Biochemist: The target is a siderophore-interacting protein from Hyphomicrobiales: MGDRLGLTNPEGRFQLPENTEWIFLFADFTGLPAVGRILEELPTGYRVTAHVEVPHCSDRQVLHSAAELDLNWHESYGHGDRPTRLLDIARAVTLPDGPGYIWIAGEVTAASEARKHFRDDLGFDKERLTSVGYWIEGQARG

The starting minibinder is: SFYERAMRFLSSLFSKGIKTPEEFERFLEENKEKFMKETGFSEHEWRLFRGFMLAMLKEWRRRRAQ

A model of the two together, with the target as the first chain:
Amino acid sequence: MGDRLGLTNPEGRFQLPENTEWIFLFADFTGLPAVGRILEELPTGYRVTAHVEVPHCSDRQVLHSAAELDLNWHESYGHGDRPTRLLDIARAVTLPDGPGYIWIAGEVTAASEARKHFRDDLGFDKERLTSVGYWIEGQARG
Amino acid sequence: SFYERAMRFLSSLFSKGIKTPEEFERFLEENKEKFMKETGFSEHEWRLFRGFMLAMLKEWRRRRAQ
Repeated sequence: MGDRLGLTNPEGRFQLPENTEWIFLFADFTGLPAVGRILEELPTGYRVTAHVEVPHCSDRQVLHSAAELDLNWHESYGHGDRPTRLLDIARAVTLPDGPGYIWIAGEVTAASEARKHFRDDLGFDKERLTSVGYWIEGQARG
Repeated sequence: SFYERAMRFLSSLFSKGIKTPEEFERFLEENKEKFMKETGFSEHEWRLFRGFMLAMLKEWRRRRAQ
């Protein structure tokens, strides 16, 4: 049975639903490689907002996209006792009107809780909401 | 930066012929104590670093498969 962290989680596949007008990407440092790939592959015509957490500001990267990109960097340095700020970042955003797609990647618990926030607290359509876990900060929980 | 450190490690490991996430994951498991001693990483930093490295390799492999 193996622990399916990160690279082996097929449920975390980025797949745009039909009629998608805006895209929000949320990632911690482990999700940054996938965010880079997603942005490179997006065609013109999409509005994408990305929120990416890195350990330090020196870890920020130049990311390129044909899409209209609003890129927001966050630092995890000094964030108290949480493994990542991913959930806090997700809770702070205001979603655009119209049909969208939300993709969340990072520490398994934080990504799952961010997904629950969008689905349960904001009522976002679960068919337009993807999360993937790349690592576990603390002890695994069944 | 974590990014620069990770890229240096990946370059070094690729020169040794380690090319797949599975090979890299096994190598990291076998050498975790050495990596942490050399880097000074905490357990948190190790888990983050490992996750990032494997994610990078997954995206590298995806590109080559297309």

Structural biologist: Every structure and binding outcome here is a computer prediction, not a measurement.

Biochemist: True or false: the binder with p.Tyr3Phe + p.Leu54Phe + p.Glu59Val binds about as well as the starting design?

Structural biologist: False; predicted binding is far worse, with no reliable placement. Binder Tyr3 originally touches target Asp59 and Gln61, while Leu54 has no steady partner. Valine cannot keep Glu59's salt bridge to target Arg37, though no single swap can be blamed.

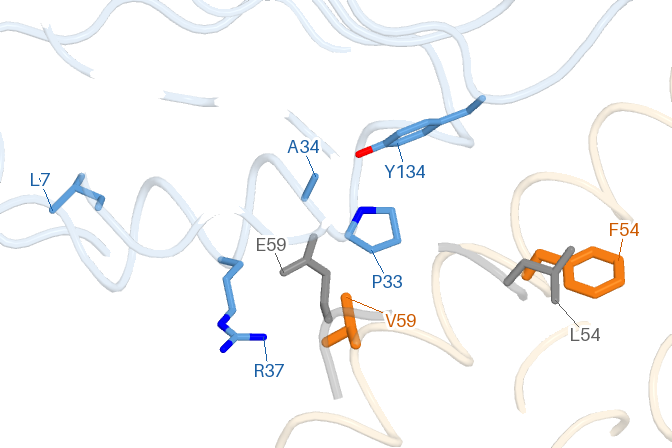
The swaps p.Leu54Phe + p.Glu59Val near target Pro33 and Arg37, with old side chains gray, new ones orange and target residues blue. Dashes in these pictures mark polar contacts in a single prediction; the text follows the consensus of the predictions, so the two can differ.

Biochemist: Suppose we introduce p.Arg47Lys + p.Phe52Leu + p.Met56Gly instead. Is binding predicted to drop?

Structural biologist: Yes, steeply, and the docking becomes uncertain. In binder helix 3, Arg47 originally lies against target Trp135 and Glu137, Phe52 covers target Phe29, Thr30 and Pro33, and Met56 touches that proline. Smaller side chains probably leave these surfaces underfilled.

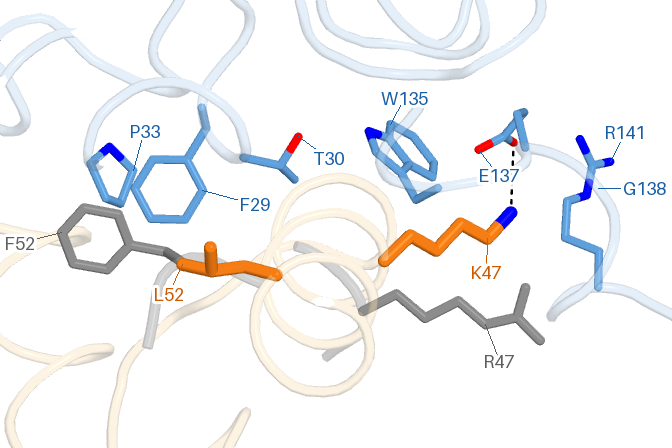
The swaps p.Arg47Lys + p.Phe52Leu near target Phe29, Pro33, Trp135 and Glu137.

Biochemist: With p.Phe2Arg + p.Arg47His + p.Glu59Gln, does the binder become less sticky?

Structural biologist: Much less, by prediction, and no convincing arrangement emerges. Binder Phe2's ring, which rests on target Phe29, Pro55 and His56, gives way to a charge. Position 47 also loses reach, and 59 loses the charge that pairs with target Arg37.

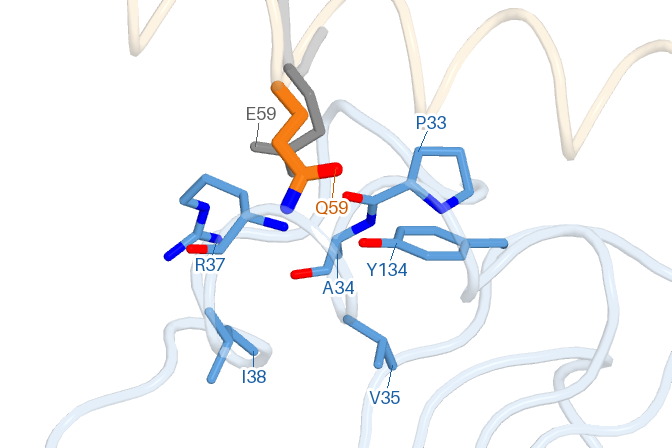
The swap p.Glu59Gln, overlaid on the earlier pose, near target Pro33 and Arg37.

Biochemist: Does p.Tyr3Trp + p.Leu48Phe + p.Phe52Gly hold the target more tightly?

Structural biologist: Seemingly not; the modelled grip loosens drastically, leaving no trustworthy pose. Glycine removes binder Phe52's ring, while bulkier rings replace Tyr3 and Leu48, which sits against target Phe29 and Trp135. A cavity or crowding could be responsible.

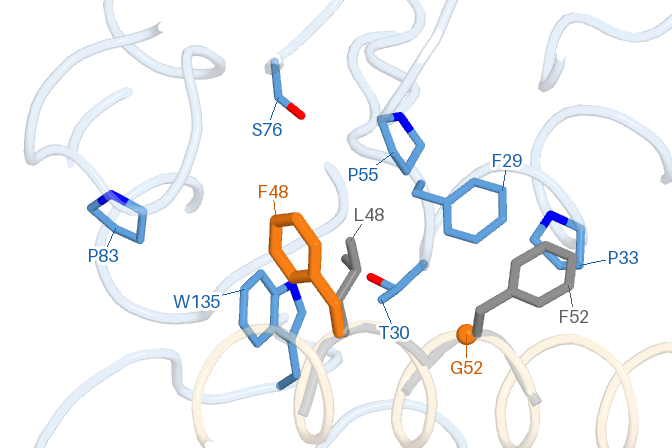
The swaps p.Leu48Phe + p.Phe52Gly, overlaid on the earlier pose, near target Phe29, Pro33 and Trp135.

Biochemist: Is p.Leu48Met favourable or unfavourable?

Structural biologist: Strongly unfavourable in the prediction, so the starting design stays. Methionine keeps target Trp135 but loses Phe29. Binder Arg47 also loses its hydrogen bond to target Glu137's backbone, and binder Arg63 approaches the like-charged target Arg37. In this setting, the fit seems disturbed well beyond the swap.

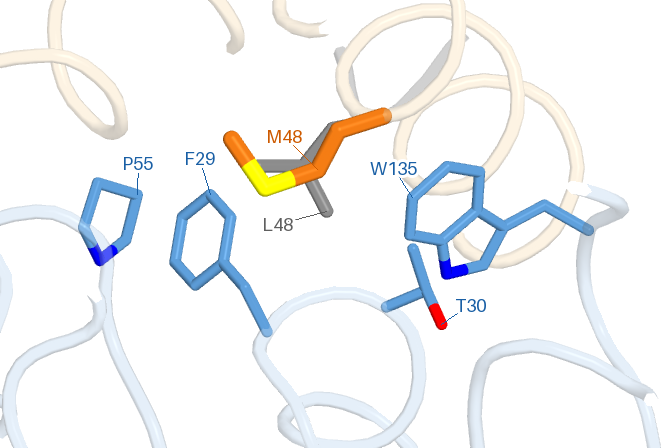
The swap p.Leu48Met near target Phe29, Pro55 and Trp135.

Biochemist: Consider p.His44Tyr + p.Lys58Glu + p.Arg62Tyr. Does it raise, lower or preserve binding?

Structural biologist: It raises predicted binding and becomes the best design so far. Binder Tyr44 stays against target Trp135 and Glu137, trading histidine's hydrogen bond with Glu137 for one to target Arg82's backbone. Position 58, previously free, touches target Gly6. Binder Tyr62 replaces a positive charge beside target Arg37 and hydrogen-bonds to target Glu41. Relieving that repulsion plausibly helps, but the credit cannot be divided.

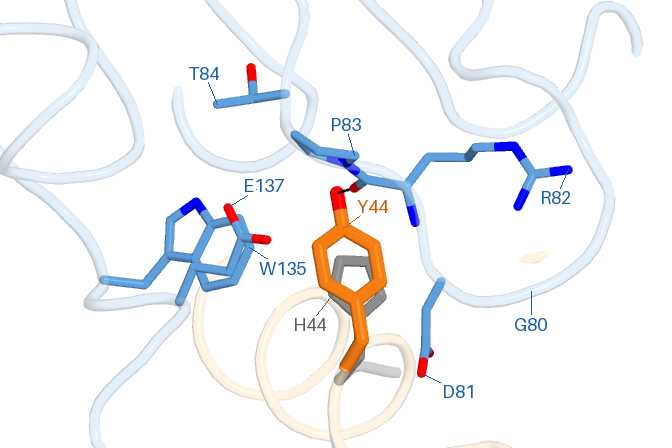
The swap p.His44Tyr near target Arg82, Trp135 and Glu137.

Biochemist: True or false: adding p.Glu45Asp leaves binding about equal?

Structural biologist: False; predicted binding improves, and this swap carries forward too. Binder Glu45 only grazes target Gly80, whereas aspartate hydrogen-bonds to target Tyr77. The charge is unchanged, so the shorter chain probably positions the carboxylate better.

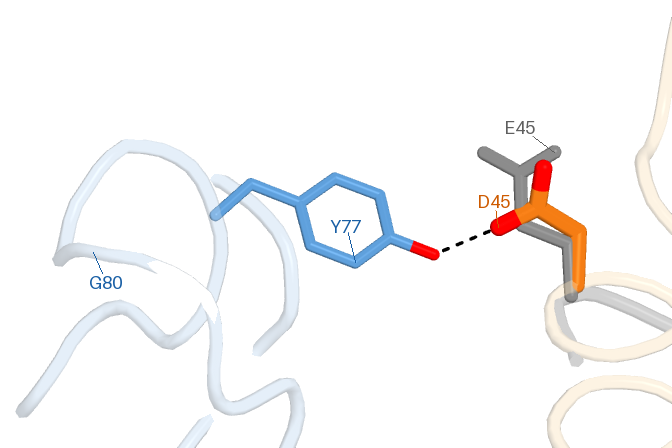
The swap p.Glu45Asp near target Tyr77 and Gly80.

Biochemist: Assume we add p.Ser1Gly + p.Phe2His + p.Glu59Ala. Is binding expected to drop?

Structural biologist: Yes, sharply; the model cannot place this design convincingly. Binder Ser1 normally touches target Ser58, and Phe2 now reaches target Tyr77 too. A more polar ring may suit that patch poorly, and alanine cannot pair with target Arg37.

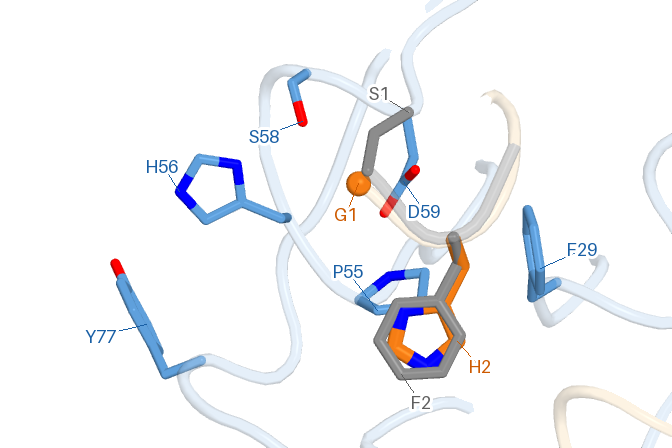
The swaps p.Ser1Gly + p.Phe2His near target Phe29, Pro55, Ser58 and Tyr77.

Biochemist: Would p.Ser12Glu + p.Phe41Tyr + p.Leu48Met make the binder less sticky?

Structural biologist: No, it is predicted to be stickier, making it the best design so far. Binder positions 12 and 41 have no steady target contact before or after. Met48 keeps leucine's partners, target Phe29 and Trp135, and adds Pro55. Hydrogen bonds also appear from binder Tyr3 to target Gln61 and binder Ser42 to target Arg82. Methionine fared badly earlier, so its effect apparently depends on the accompanying or intervening swaps.

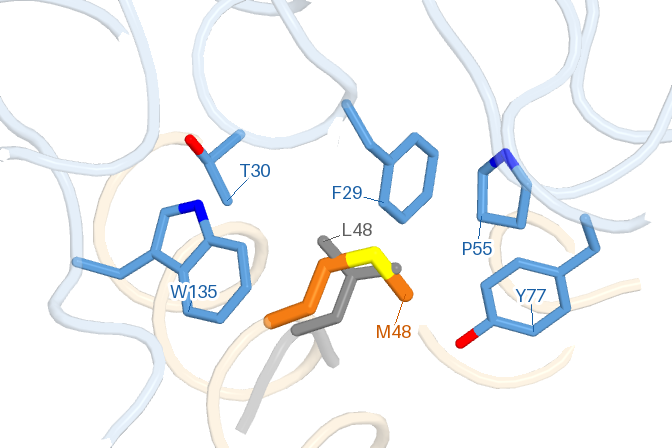
The swap p.Leu48Met near target Phe29, Pro55 and Trp135.

Biochemist: Does p.Glu58Gln tighten the hold?

Structural biologist: Seemingly not; the computed grip stays similar, and we keep glutamate. The binder side chain moves from target Leu7 to Pro10, suggesting that its charge matters little.

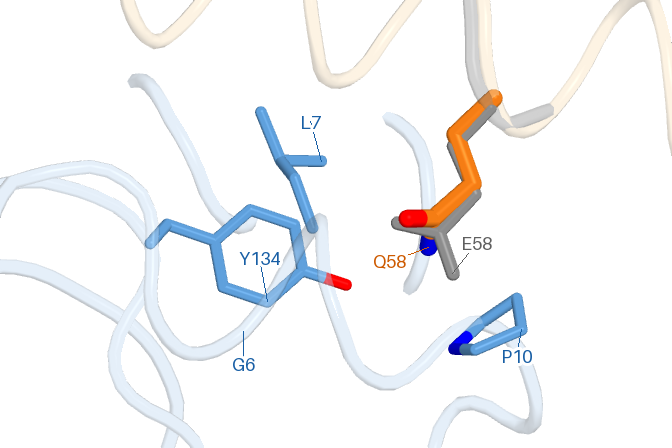
The swap p.Glu58Gln near target Leu7 and Pro10.

Biochemist: Is p.Phe2Glu favourable or unfavourable?

Structural biologist: Unfavourable, the model says. Glutamate retains target Phe29, Pro55 and the backbone hydrogen bond to target Asp59, but loses His56 and Tyr77. The hydrogen bonds that binder Tyr3 and Ser42 gained also vanish. A ring probably covers this largely nonpolar patch better than a carboxylate.

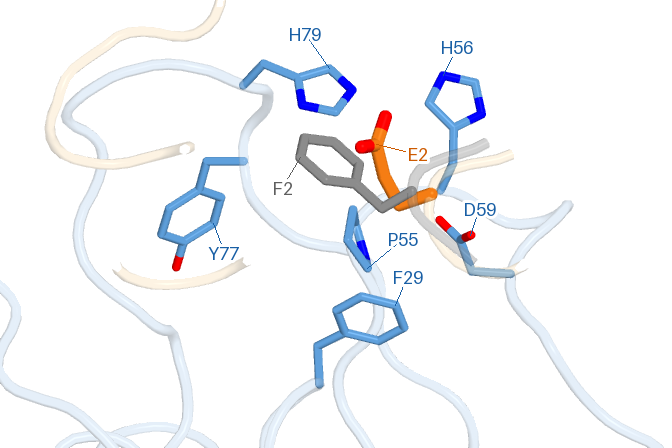
The swap p.Phe2Glu near target Phe29, Pro55, His56 and Tyr77.

Biochemist: Does p.Phe27Tyr raise, lower or preserve binding?

Structural biologist: It preserves predicted binding and is not adopted. This position in binder helix 2 makes no lasting target contact with either ring.

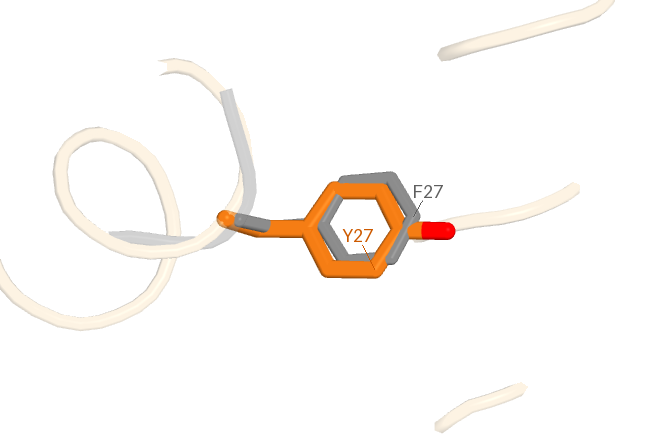
The swap p.Phe27Tyr, with no target residue close enough to draw.

Biochemist: True or false: p.Arg50Leu + p.Glu59Gln + p.Tyr62Phe binds about as well as the best design so far?

Structural biologist: False; it is predicted to bind far worse. Binder position 50 loses its salt bridge to target Asp3, 59 its salt bridge to target Arg37, and 62 its hydrogen bond to target Glu41. New contacts with target Pro10 apparently cannot compensate for the combined loss.

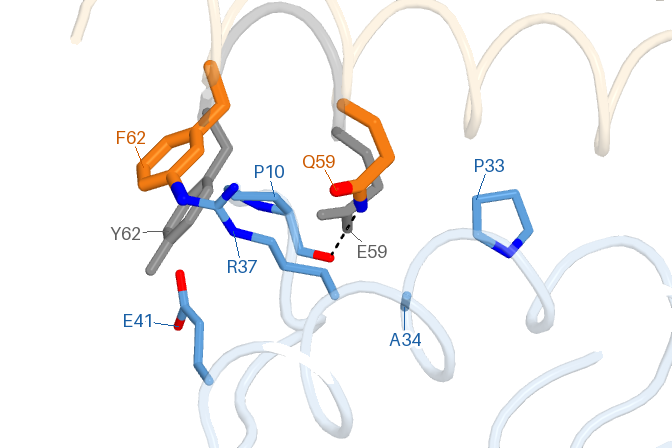
The swaps p.Glu59Gln + p.Tyr62Phe near target Pro10, Arg37 and Glu41.

Biochemist: Suppose we add p.Leu10Phe + p.Ile18Leu + p.Phe52Tyr. Is binding predicted to drop?

Structural biologist: No, it stays level, and none carries forward. Binder positions 10 and 18 remain off the interface. Tyr52 keeps phenylalanine's contacts and hydrogen-bonds to target Gln61, but binder Tyr3 loses its bond to that residue, perhaps an even trade.

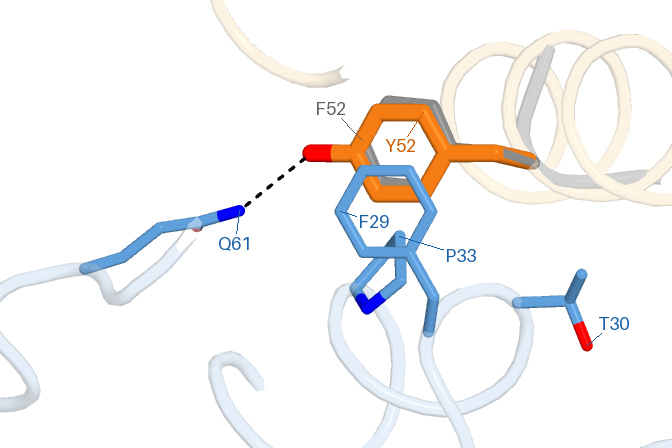
The swap p.Phe52Tyr near target Phe29, Thr30, Pro33 and Gln61.

Biochemist: Does p.Met56Trp make the binder less sticky?

Structural biologist: No, about equally sticky by prediction, so methionine stays. Either side chain rests on target Pro33, and the extra bulk finds no new partner. Hydrogen bonds from binder Tyr3, Ser42 and Arg47 disappear without an evident cost, which the contacts leave unexplained.

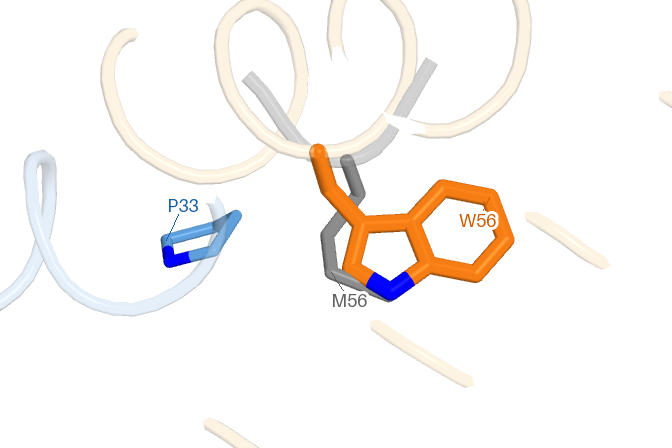
The swap p.Met56Trp beside target Pro33.

Biochemist: Does p.Phe52Gln hold on more tightly?

Structural biologist: Seemingly not; the predicted grip is far looser. Glutamine still touches target Phe29, Thr30 and Pro33, but the binder shifts, its Phe2 leaves target Tyr77, and its Tyr3 and Ser42 lose hydrogen bonds. Since tyrosine is tolerated, a broad aromatic face is probably what this site needs.

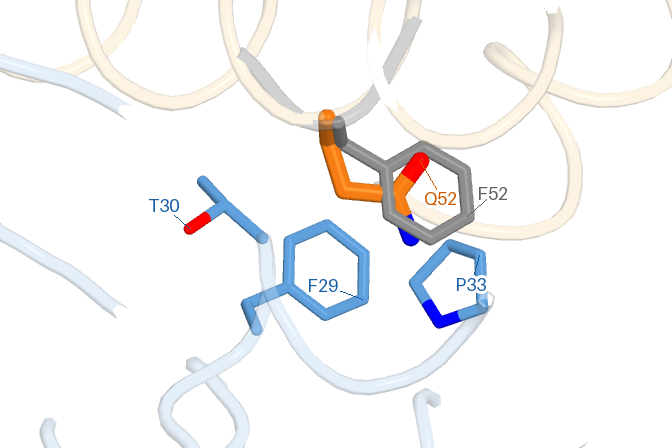
The swap p.Phe52Gln near target Phe29, Thr30 and Pro33.

Biochemist: Is p.Glu58Asp favourable or unfavourable?

Structural biologist: Neither; it looks neutral in the model, and glutamate stays. The shorter binder side chain leaves target Leu7 and just brushes Gly6, suggesting that this contact contributes little.

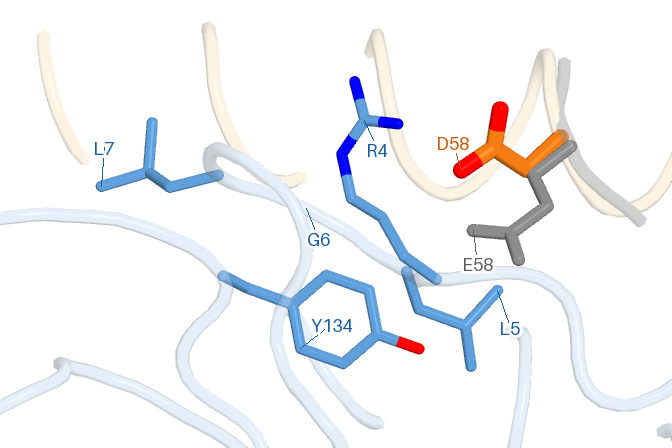
The swap p.Glu58Asp near target Gly6 and Leu7.

Biochemist: Which design is best overall?

Structural biologist: The one carrying p.Ser12Glu + p.Phe41Tyr + p.His44Tyr + p.Glu45Asp + p.Leu48Met + p.Lys58Glu + p.Arg62Tyr. It is predicted to bind far better than the start, with a confidently modelled interface.

Its sequence is: SFYERAMRFLSELFSKGIKTPEEFERFLEENKEKFMKETGYSEYDWRMFRGFMLAMLEEWRYRRAQ

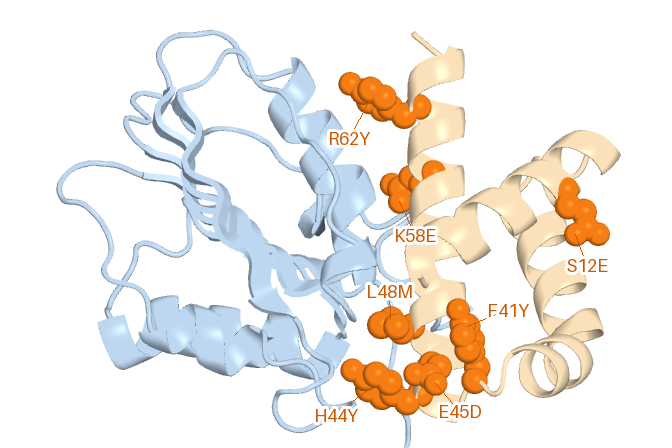
The final complex, with the target pale blue, the binder pale orange and side chains differing from the start as orange spheres.

Biochemist: What does this target want from a binder?

Structural biologist: The predictions favour aromatic rings at binder positions 2 and 52, covering the target surface around Phe29, Pro55 and Pro33. Between them, position 48 suits a nonpolar chain against target Phe29 and Trp135, leucine or methionine depending on context. They also favour a short carboxylate at 45 for target Tyr77.

With less certainty, because these changed only in groups, they favour tyrosines at binder 44 and 62, reaching target Arg82's backbone and Glu41, arginines at binder 47 and 50 near target Asp3, and glutamate at binder 59 opposite target Arg37. Binder positions 27, 56 and 58 tolerate some variation.

They argue against replacing either anchoring ring with a small or strongly polar side chain and, more tentatively, against removing Glu59's charge or placing a positive charge beside target Arg37.